User: The target is DNA gyrase inhibitory protein from Gammaproteobacteria.

Target sequence: MNYEIKQEEKRTVAGFHLVGPWEQTVKKGFEQLMMWVDSKNIVPKEWVAVYYDNPDETPAEKLRCDTVVTVPGYFTLPENSEGVILTEITGGQYAVAGSSCSR

Starting nanobody, numbered sequentially: QVQLQESGGGLVQAGGSLRLSCAASGRTYLIIYMGWFRQAPGKEREFVAAINWFSGSTNYADSVKGRFTISRDNAKNTVYLQMNSLKPEDTAVYYCAAEGGEILGERLAYWGQGTQVTVSS

Modelled complex:
Amino acid sequence: MNYEIKQEEKRTVAGFHLVGPWEQTVKKGFEQLMMWVDSKNIVPKEWVAVYYDNPDETPAEKLRCDTVVTVPGYFTLPENSEGVILTEITGGQYAVAGSSCSR
Amino acid sequence: QVQLQESGGGLVQAGGSLRLSCAASGRTYLIIYMGWFRQAPGKEREFVAAINWFSGSTNYADSVKGRFTISRDNAKNTVYLQMNSLKPEDTAVYYCAAEGGEILGERLAYWGQGTQVTVSS
Repeated sequence: MNYEIKQEEKRTVAGFHLVGPWEQTVKKGFEQLMMWVDSKNIVPKEWVAVYYDNPDETPAEKLRCDTVVTVPGYFTLPENSEGVILTEITGGQYAVAGSSCSR
Repeated sequence: QVQLQESGGGLVQAGGSLRLSCAASGRTYLIIYMGWFRQAPGKEREFVAAINWFSGSTNYADSVKGRFTISRDNAKNTVYLQMNSLKPEDTAVYYCAAEGGEILGERLAYWGQGTQVTVSS
């Protein structure tokens, strides 16, 4: 298994959108994400945080982020996936680590 | 705004062990993955091991599987690399790295300054 930095054009992701201080919301978001993926028996490939604001220029209570996992393009949300967003992210360089071993 | 500080490198005889540490400070909530890369003289930097900060899932390069173990202490914002059964080909500068996702299309990657590991035959 290789851990590499590469550029991706598009990826389908599922997870949570959060607003508020990132010191609080990023941890909460990934905790919610862990619970959701476990409850739906999803095997995540890549965990991603997407940050939409500059924390030096945006008040903490307005900071936006997504805490998500990558899913196949054919993925649809299971029933009882309240609050889960399903969307695409584009561009940028990411460190990618693949693992079939959850935890 | 994440700073990484490695420690634990040194000189060891083949077959020996070393434990590397990497302490993170600053905006540590940005960290999703932490891990280790290494670079021997005249070679490309190569992946060694990584751990998902939240799930605890680990990944290893084939060349170190069974010999190296990565672990974390989230309370101390620290990852460790236990290196056992060291070989001369493990000689390299070892770099701690952290990956935190993307802000406005810009990669969030942080690197330490490196620590030398030398394995003598």

Expert: Every structure and outcome here is a prediction, and none rests on measured binding.

User: The first trial combines nanobody substitutions I32→E, N52→F and G100→H. I32, in CDR1, rests against target F30, W47, V48 and A49. N52, in CDR2, grazes target W47, and G100, in CDR3, has no steady contact. Is predicted binding better, worse or the same?

Expert: Worse, and the starting design remains the parent. No reliable binding pose emerges. Putting a charge into a hydrophobic patch is a plausible cause, though any of the substitutions could contribute.

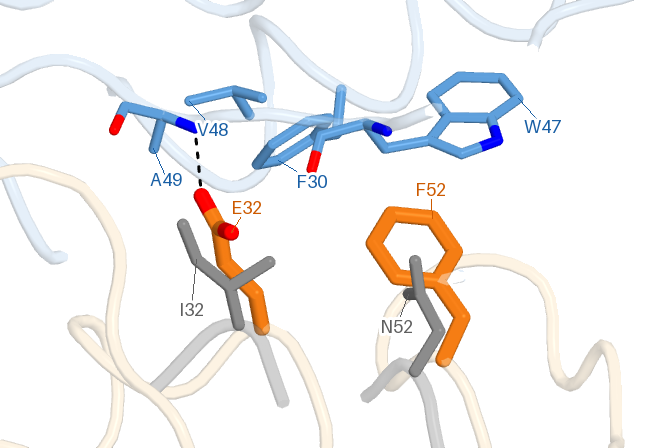
I32→E and N52→F by target F30, W47, V48 and A49, with old side chains gray, new ones orange and target residues blue. These views use one predicted model apiece and draw its polar contacts as dashes; some don't hold up in repeat predictions, and the text doesn't count them.

User: R107, in CDR3, only brushes target Q93. Does R107→L improve or worsen predicted binding?

Expert: Neither; it looks neutral, so the parent stays. The pose shifts and leucine merely brushes target Y94, suggesting that neither side chain contributes much in this design.

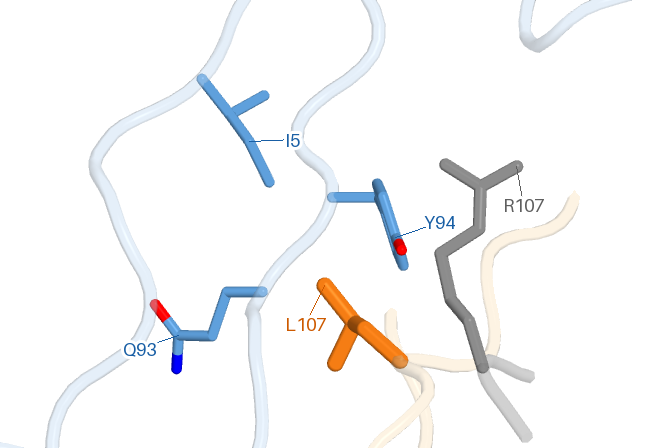
R107→L near target I5, Q93 and Y94.

User: What is the predicted verdict on G100→N, G101→K and G105→R in CDR3? G100 has no steady partner, while G101 grazes target A49 and G105 grazes target G92.

Expert: A hindrance, so they are dropped. The complex cannot be modelled with confidence. The loop may need the small size or backbone freedom of at least one of these glycines.

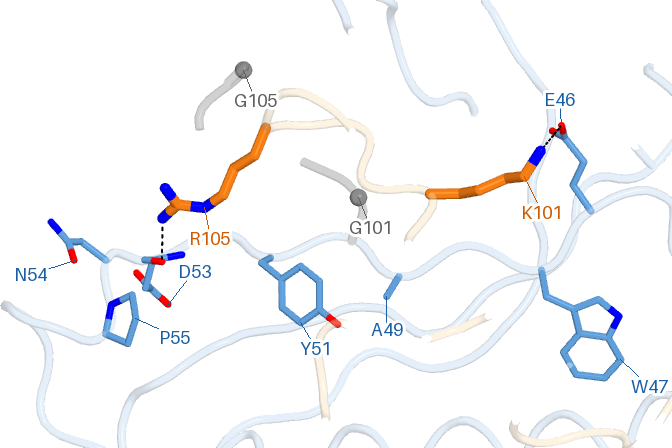
G101→K and G105→R near target W47, A49, Y51 and D53.

User: Next come I32→F, G100→L and E102→M. I32 sits in its hydrophobic patch, G100 lacks a partner, and E102, in CDR3, hydrogen-bonds backbone to backbone with target A49 and Y51. Is this predicted to be better, worse or the same?

Expert: Worse, and the parent stands. Again there is no dependable pose. Added bulk at 32 or 100 might crowd the interface, but the effects cannot be separated.

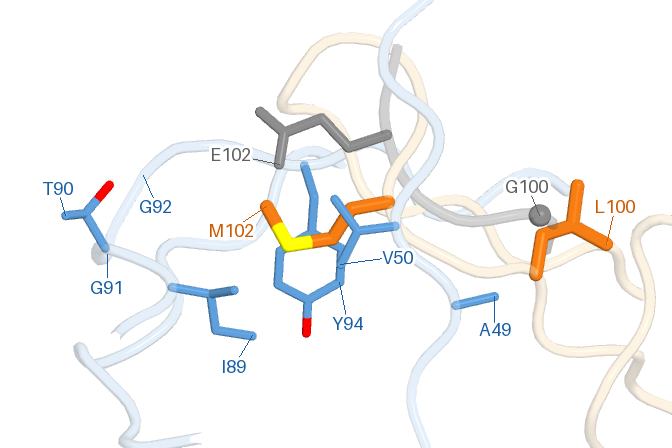
E102→M and G100→L near target A49, V50, I89 and Y94.

User: Does E102→D alone, shortening the side chain at those backbone bonds, improve or worsen modelled binding?

Expert: Neither, and it is not kept. The backbone bonds survive a shift in pose, aspartate forms a salt bridge with target R11, and nanobody S55 meets target W47. These additions apparently bring little net benefit.

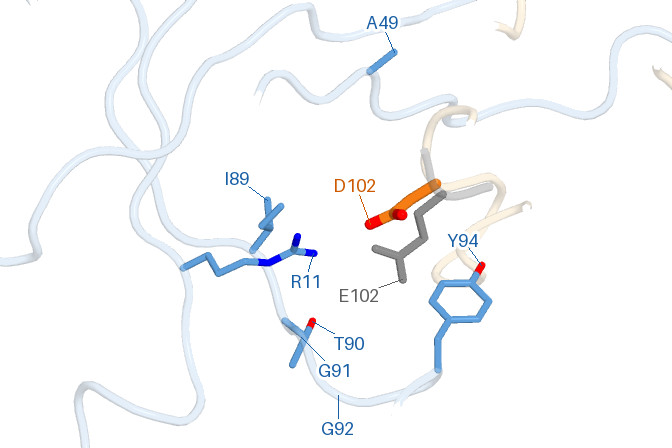
E102→D near target R11, A49 and I89.

User: T58, in CDR2, has no steady target contact. Is T58→S expected to help or hinder?

Expert: Neither, really, so threonine stays. Serine also finds no partner, which probably explains the indifference, although the pose moves and nanobody S55 again reaches target W47.

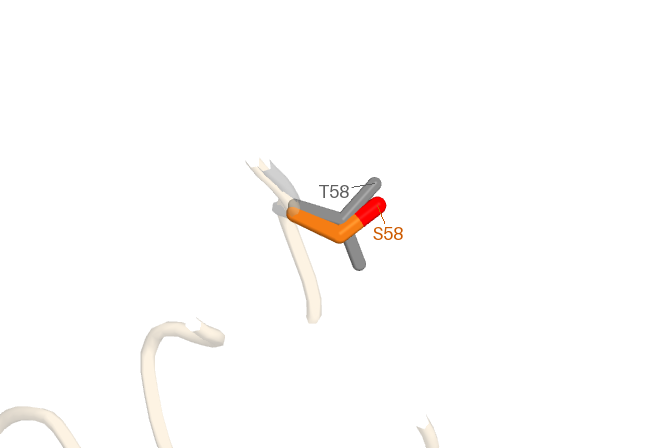
T58→S, with the old binder laid onto the new pose and no target residue close enough to draw.

User: Its neighbor S57 lightly touches target R103. Is S57→G predicted to be better, worse or the same?

Expert: The same, leaving the parent unchanged. Glycine loses that touch, which seems dispensable, and the shifted pose once more puts nanobody S55 against target W47.

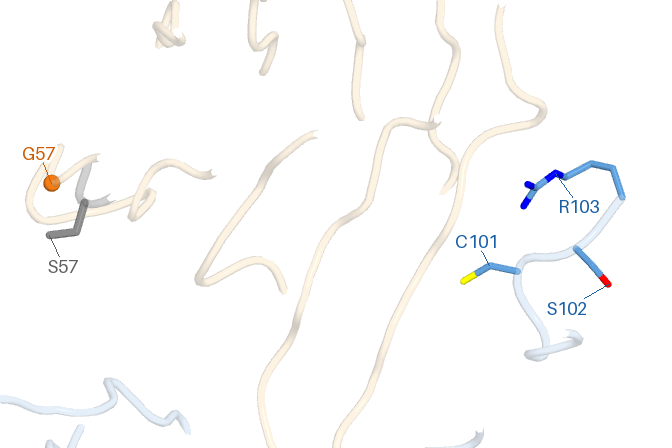
S57→G near target C101, S102 and R103.

User: Y33, in CDR1, lies against target W47 and hydrogen-bonds to its backbone. Does Y33→F improve or worsen predicted binding?

Expert: It worsens it, so tyrosine stays. No convincing pose remains. Only the hydroxyl is removed, which suggests that its hydrogen bond helps anchor the nanobody.

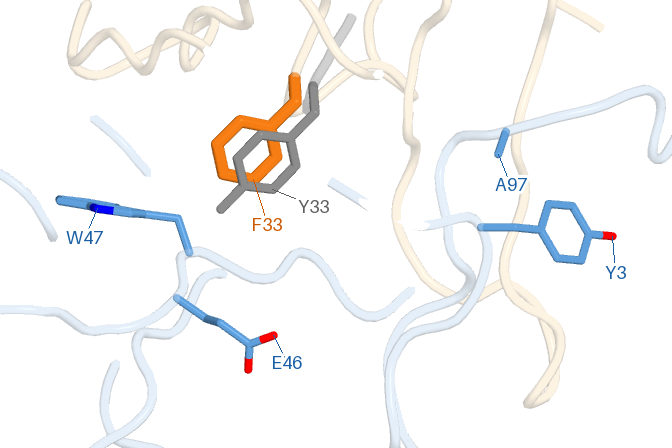
Y33→F near target E46, W47 and A97.

User: What is the predicted verdict on Y29→F and L30→F in CDR1, with F54→V in CDR2? Y29 contacts target W22 and E23, L30 contacts target Y51, and F54 contacts target F30.

Expert: A help, and this becomes the parent. In an adjusted pose, nanobody F29 keeps the old contacts, nanobody F30 spans target W22 and Y51, and V54 touches target F30 and W47. Nanobody I103 also reaches target W22. Fuller packing around these aromatics probably explains the gain, though no single substitution can be credited.

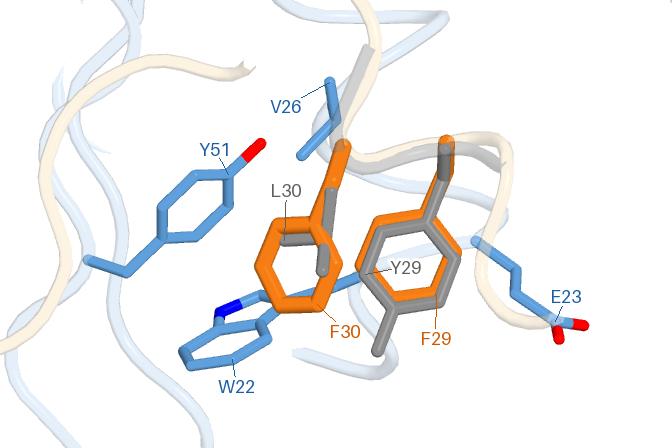
Y29→F and L30→F beside target W22, E23, V26 and Y51.

User: In this parent, E102 has a salt bridge with target R11 as well as its backbone bonds. Is E102→G predicted to be better, worse or the same?

Expert: Far worse, and it is discarded. The model finds no trustworthy pose. Glycine can still make backbone bonds, but its flexibility may unsettle the segment that presents them, and it leaves no side chain against the target.

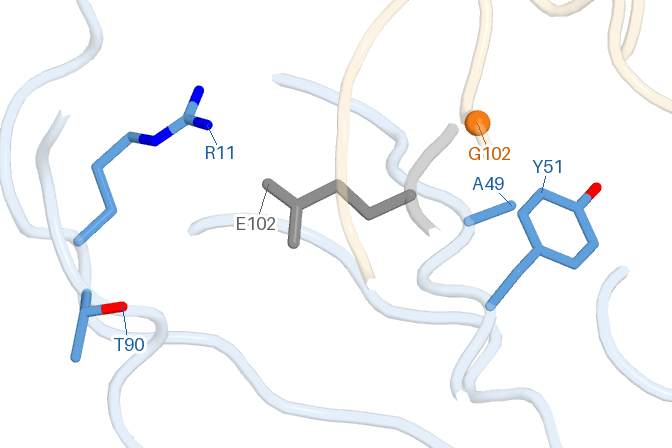
E102→G near target R11, A49, Y51 and T90.

User: S55, in CDR2, now rests on target W47. Does S55→K improve or worsen computed binding?

Expert: Neither, so serine stays. The pose shifts, and lysine keeps that contact while adding a salt bridge to target D38. The cost of stripping water from the charges may offset their attraction.

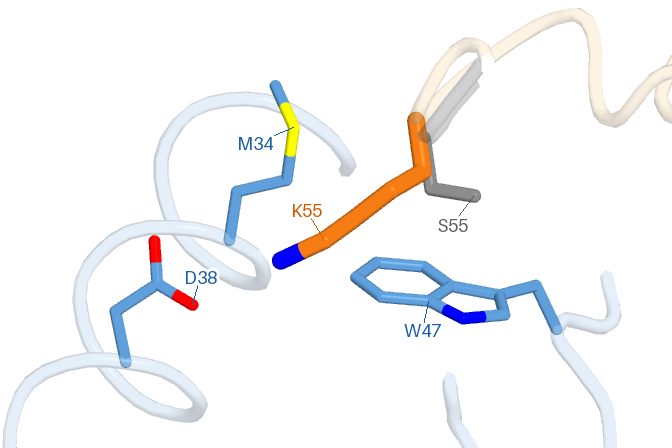
S55→K near target M34, D38 and W47.

User: Is E102→I, replacing the partner of target R11 at the backbone-bonded position, a predicted help or hindrance?

Expert: A help, and it is carried forward. The salt bridge goes, but the backbone bonds persist and isoleucine nestles against target V48. The shifted pose also brings nanobody R107 onto target G92. Nonpolar packing seems worth more here than charge, and isoleucine's branching may favor an extended backbone.

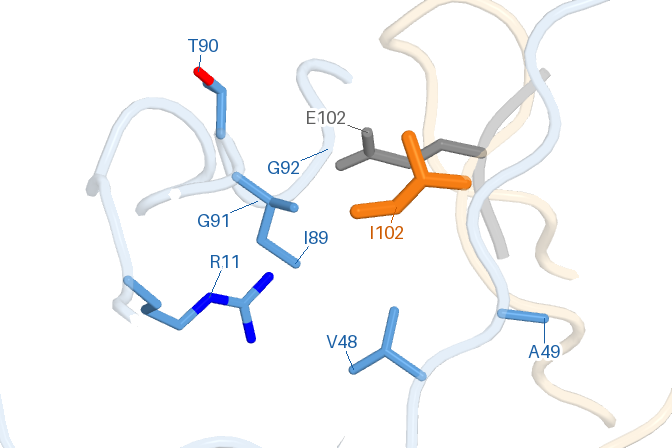
E102→I near target R11, V48, A49 and I89.

User: L104, in CDR3, bonds backbone to backbone with target Y51 and contacts target Y52, D53 and N54. Is L104→W predicted to be better, worse or the same?

Expert: Far worse, so leucine stays. The pose moves, the backbone bond disappears and tryptophan retains only target N54. Nanobody I103 also leaves target W22. The large ring probably pries this part of the loop away.

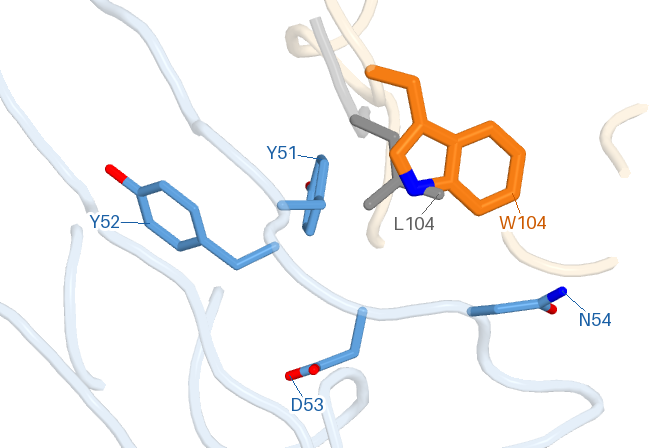
L104→W beside target Y51, Y52, D53 and N54.

User: E99, in CDR3, sits close to target E46, another negative charge. Does E99→Y improve or worsen predicted binding?

Expert: It improves it greatly, giving a new parent. Tyrosine hydrogen-bonds to the backbone of target G92 and lies against target Q93 and Y94. As the pose shifts, nanobody R107 bonds to the target Q93 backbone, while nanobody R27 loses its contact with target P55 and its salt bridge to target D56. Trading repulsion for packing and hydrogen bonding likely outweighs that loss.

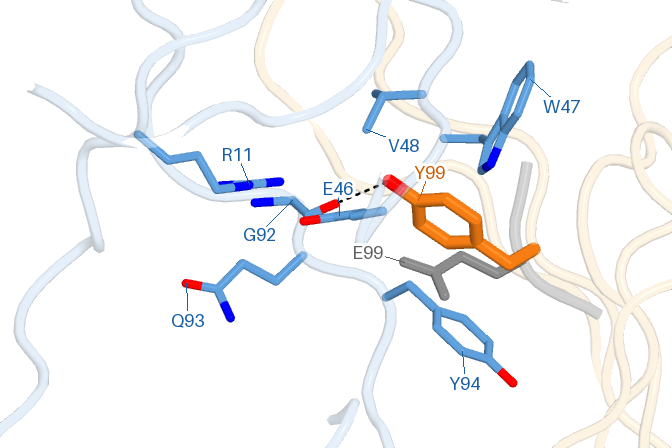
E99→Y near target E46, G92, Q93 and Y94.

User: What is the predicted verdict on I32→L, Y99→A and I102→M? I32 occupies its hydrophobic patch, Y99 holds target G92 to Y94, and I102 touches target V48 and G92 besides making its backbone bonds.

Expert: A large hindrance, so the parent stands. L32 misses target W47, and A99 has no steady contact. M102 keeps the backbone bonds but lies against target I89, T90 and G91. Nanobody Y33 and L104 lose packing too, although R27 regains its partners. Removing the tyrosine probably matters, but this trial does not isolate it.

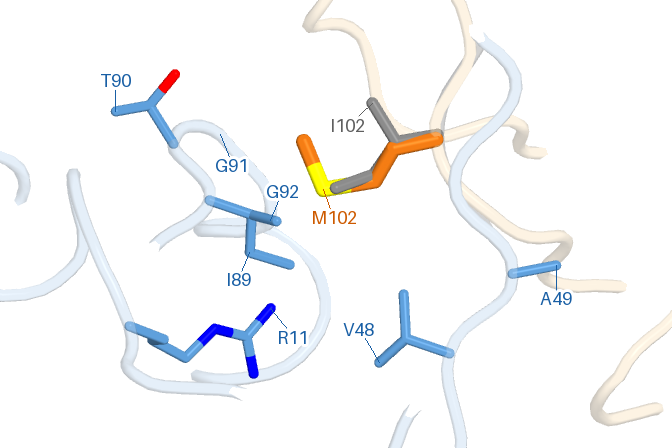
I102→M near target V48, I89, T90 and G91.

User: Y33 now contacts target Y94 as well as W47, and still bonds to the latter's backbone. Is Y33→E predicted to be better, worse or the same?

Expert: Far worse, and it is dropped. In the altered pose, glutamate only grazes target R103, and nanobody Y99 slips off target Q93. Taken with the phenylalanine result, this suggests the site needs both ring and hydroxyl.

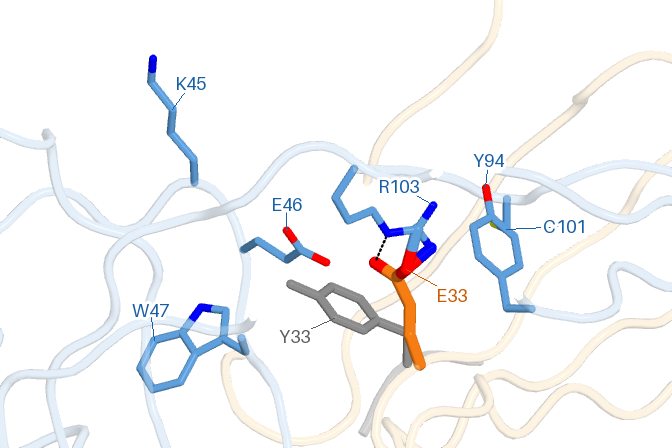
Y33→E near target E46, W47, Y94 and R103.

User: Does L104→F improve or worsen predicted binding, given leucine's backbone bond to target Y51 and contacts from Y52 to N54?

Expert: It worsens it, so leucine stays. Phenylalanine touches target Y52 and D53 but loses N54 and the backbone bond, and nanobody I103 again leaves target W22. Both aromatic replacements seem too bulky to let the backbone sit close.

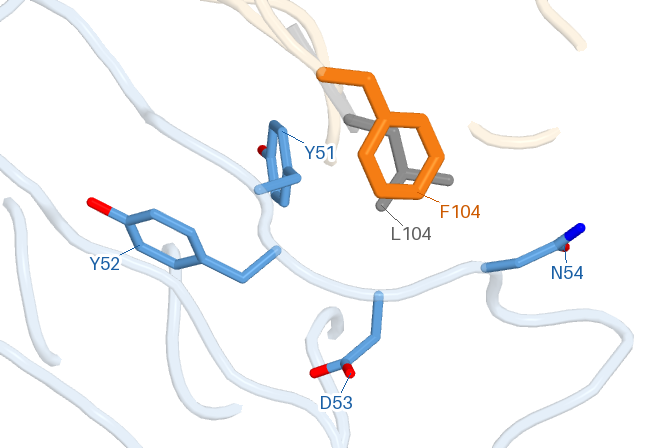
L104→F beside target Y51, Y52, D53 and N54.

User: Are Y33→W, I102→E and I103→L together a predicted help or hindrance? Y33 engages target W47 and Y94, I102 adds target V48 and G92 to its backbone bonds, and I103, in CDR3, contacts target W22 and Y51.

Expert: A large hindrance, and none is kept. L103 preserves its contacts and E102 only its backbone bonds, while W33 finds no steady partner. The pose shifts, nanobody Y99 loses its hold, and nanobody R107 approaches the like-charged target R11. Earlier single substitutions make 33 and 102 the likelier causes.

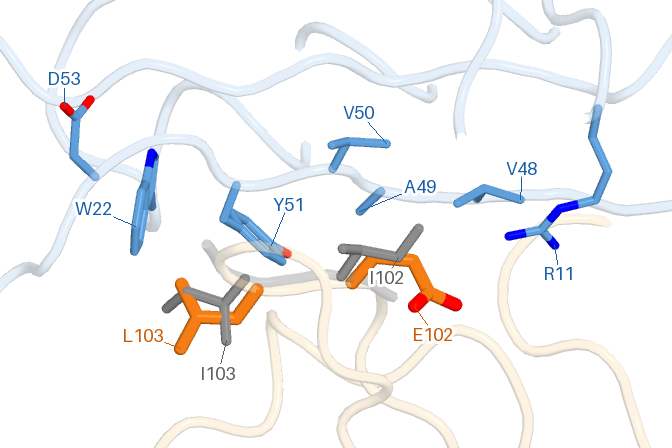
I102→E and I103→L near target R11, W22, V48 and Y51.

User: Which design is best overall, and what does this target want?

Expert: The best carries Y29→F, L30→F, F54→V, E99→Y and E102→I. It is predicted to bind far better than the start, with a confidently modelled interface.

Final sequence: QVQLQESGGGLVQAGGSLRLSCAASGRTFFIIYMGWFRQAPGKEREFVAAINWVSGSTNYADSVKGRFTISRDNAKNTVYLQMNSLKPEDTAVYYCAAYGGIILGERLAYWGQGTQVTVSS

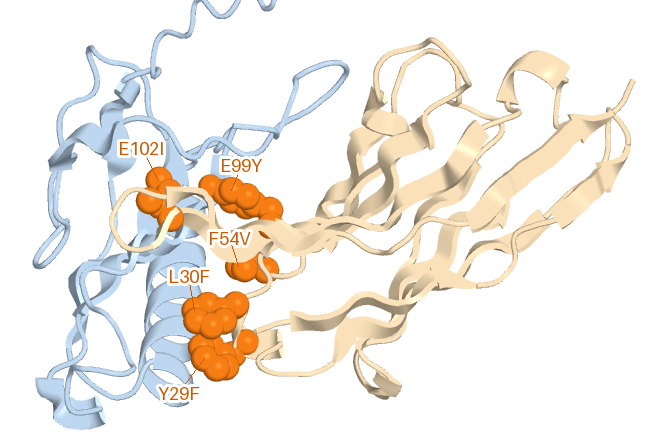
The whole final complex, with the target pale blue, the nanobody pale orange and side chains that differ from the start as orange spheres.

The predictions favor a CDR3 that pairs its backbone with target A49 and Y51, using isoleucine at 102 and leucine at 104. They favor tyrosine at 33 and 99, each combining ring packing with a hydrogen bond to the target backbone. Hydrophobic side chains supply much of the rest: nanobody F29, F30 and I103 around target W22, and nanobody I32 and V54 against target F30 and W47, though none is tested alone.

The predictions argue against replacing Y33, an acid at 99, glycine at 102 or an aromatic at 104. Combinations that replace I32 or the CDR3 glycines also fare poorly, and new salt bridges from 55 or 102 bring no clear predicted gain.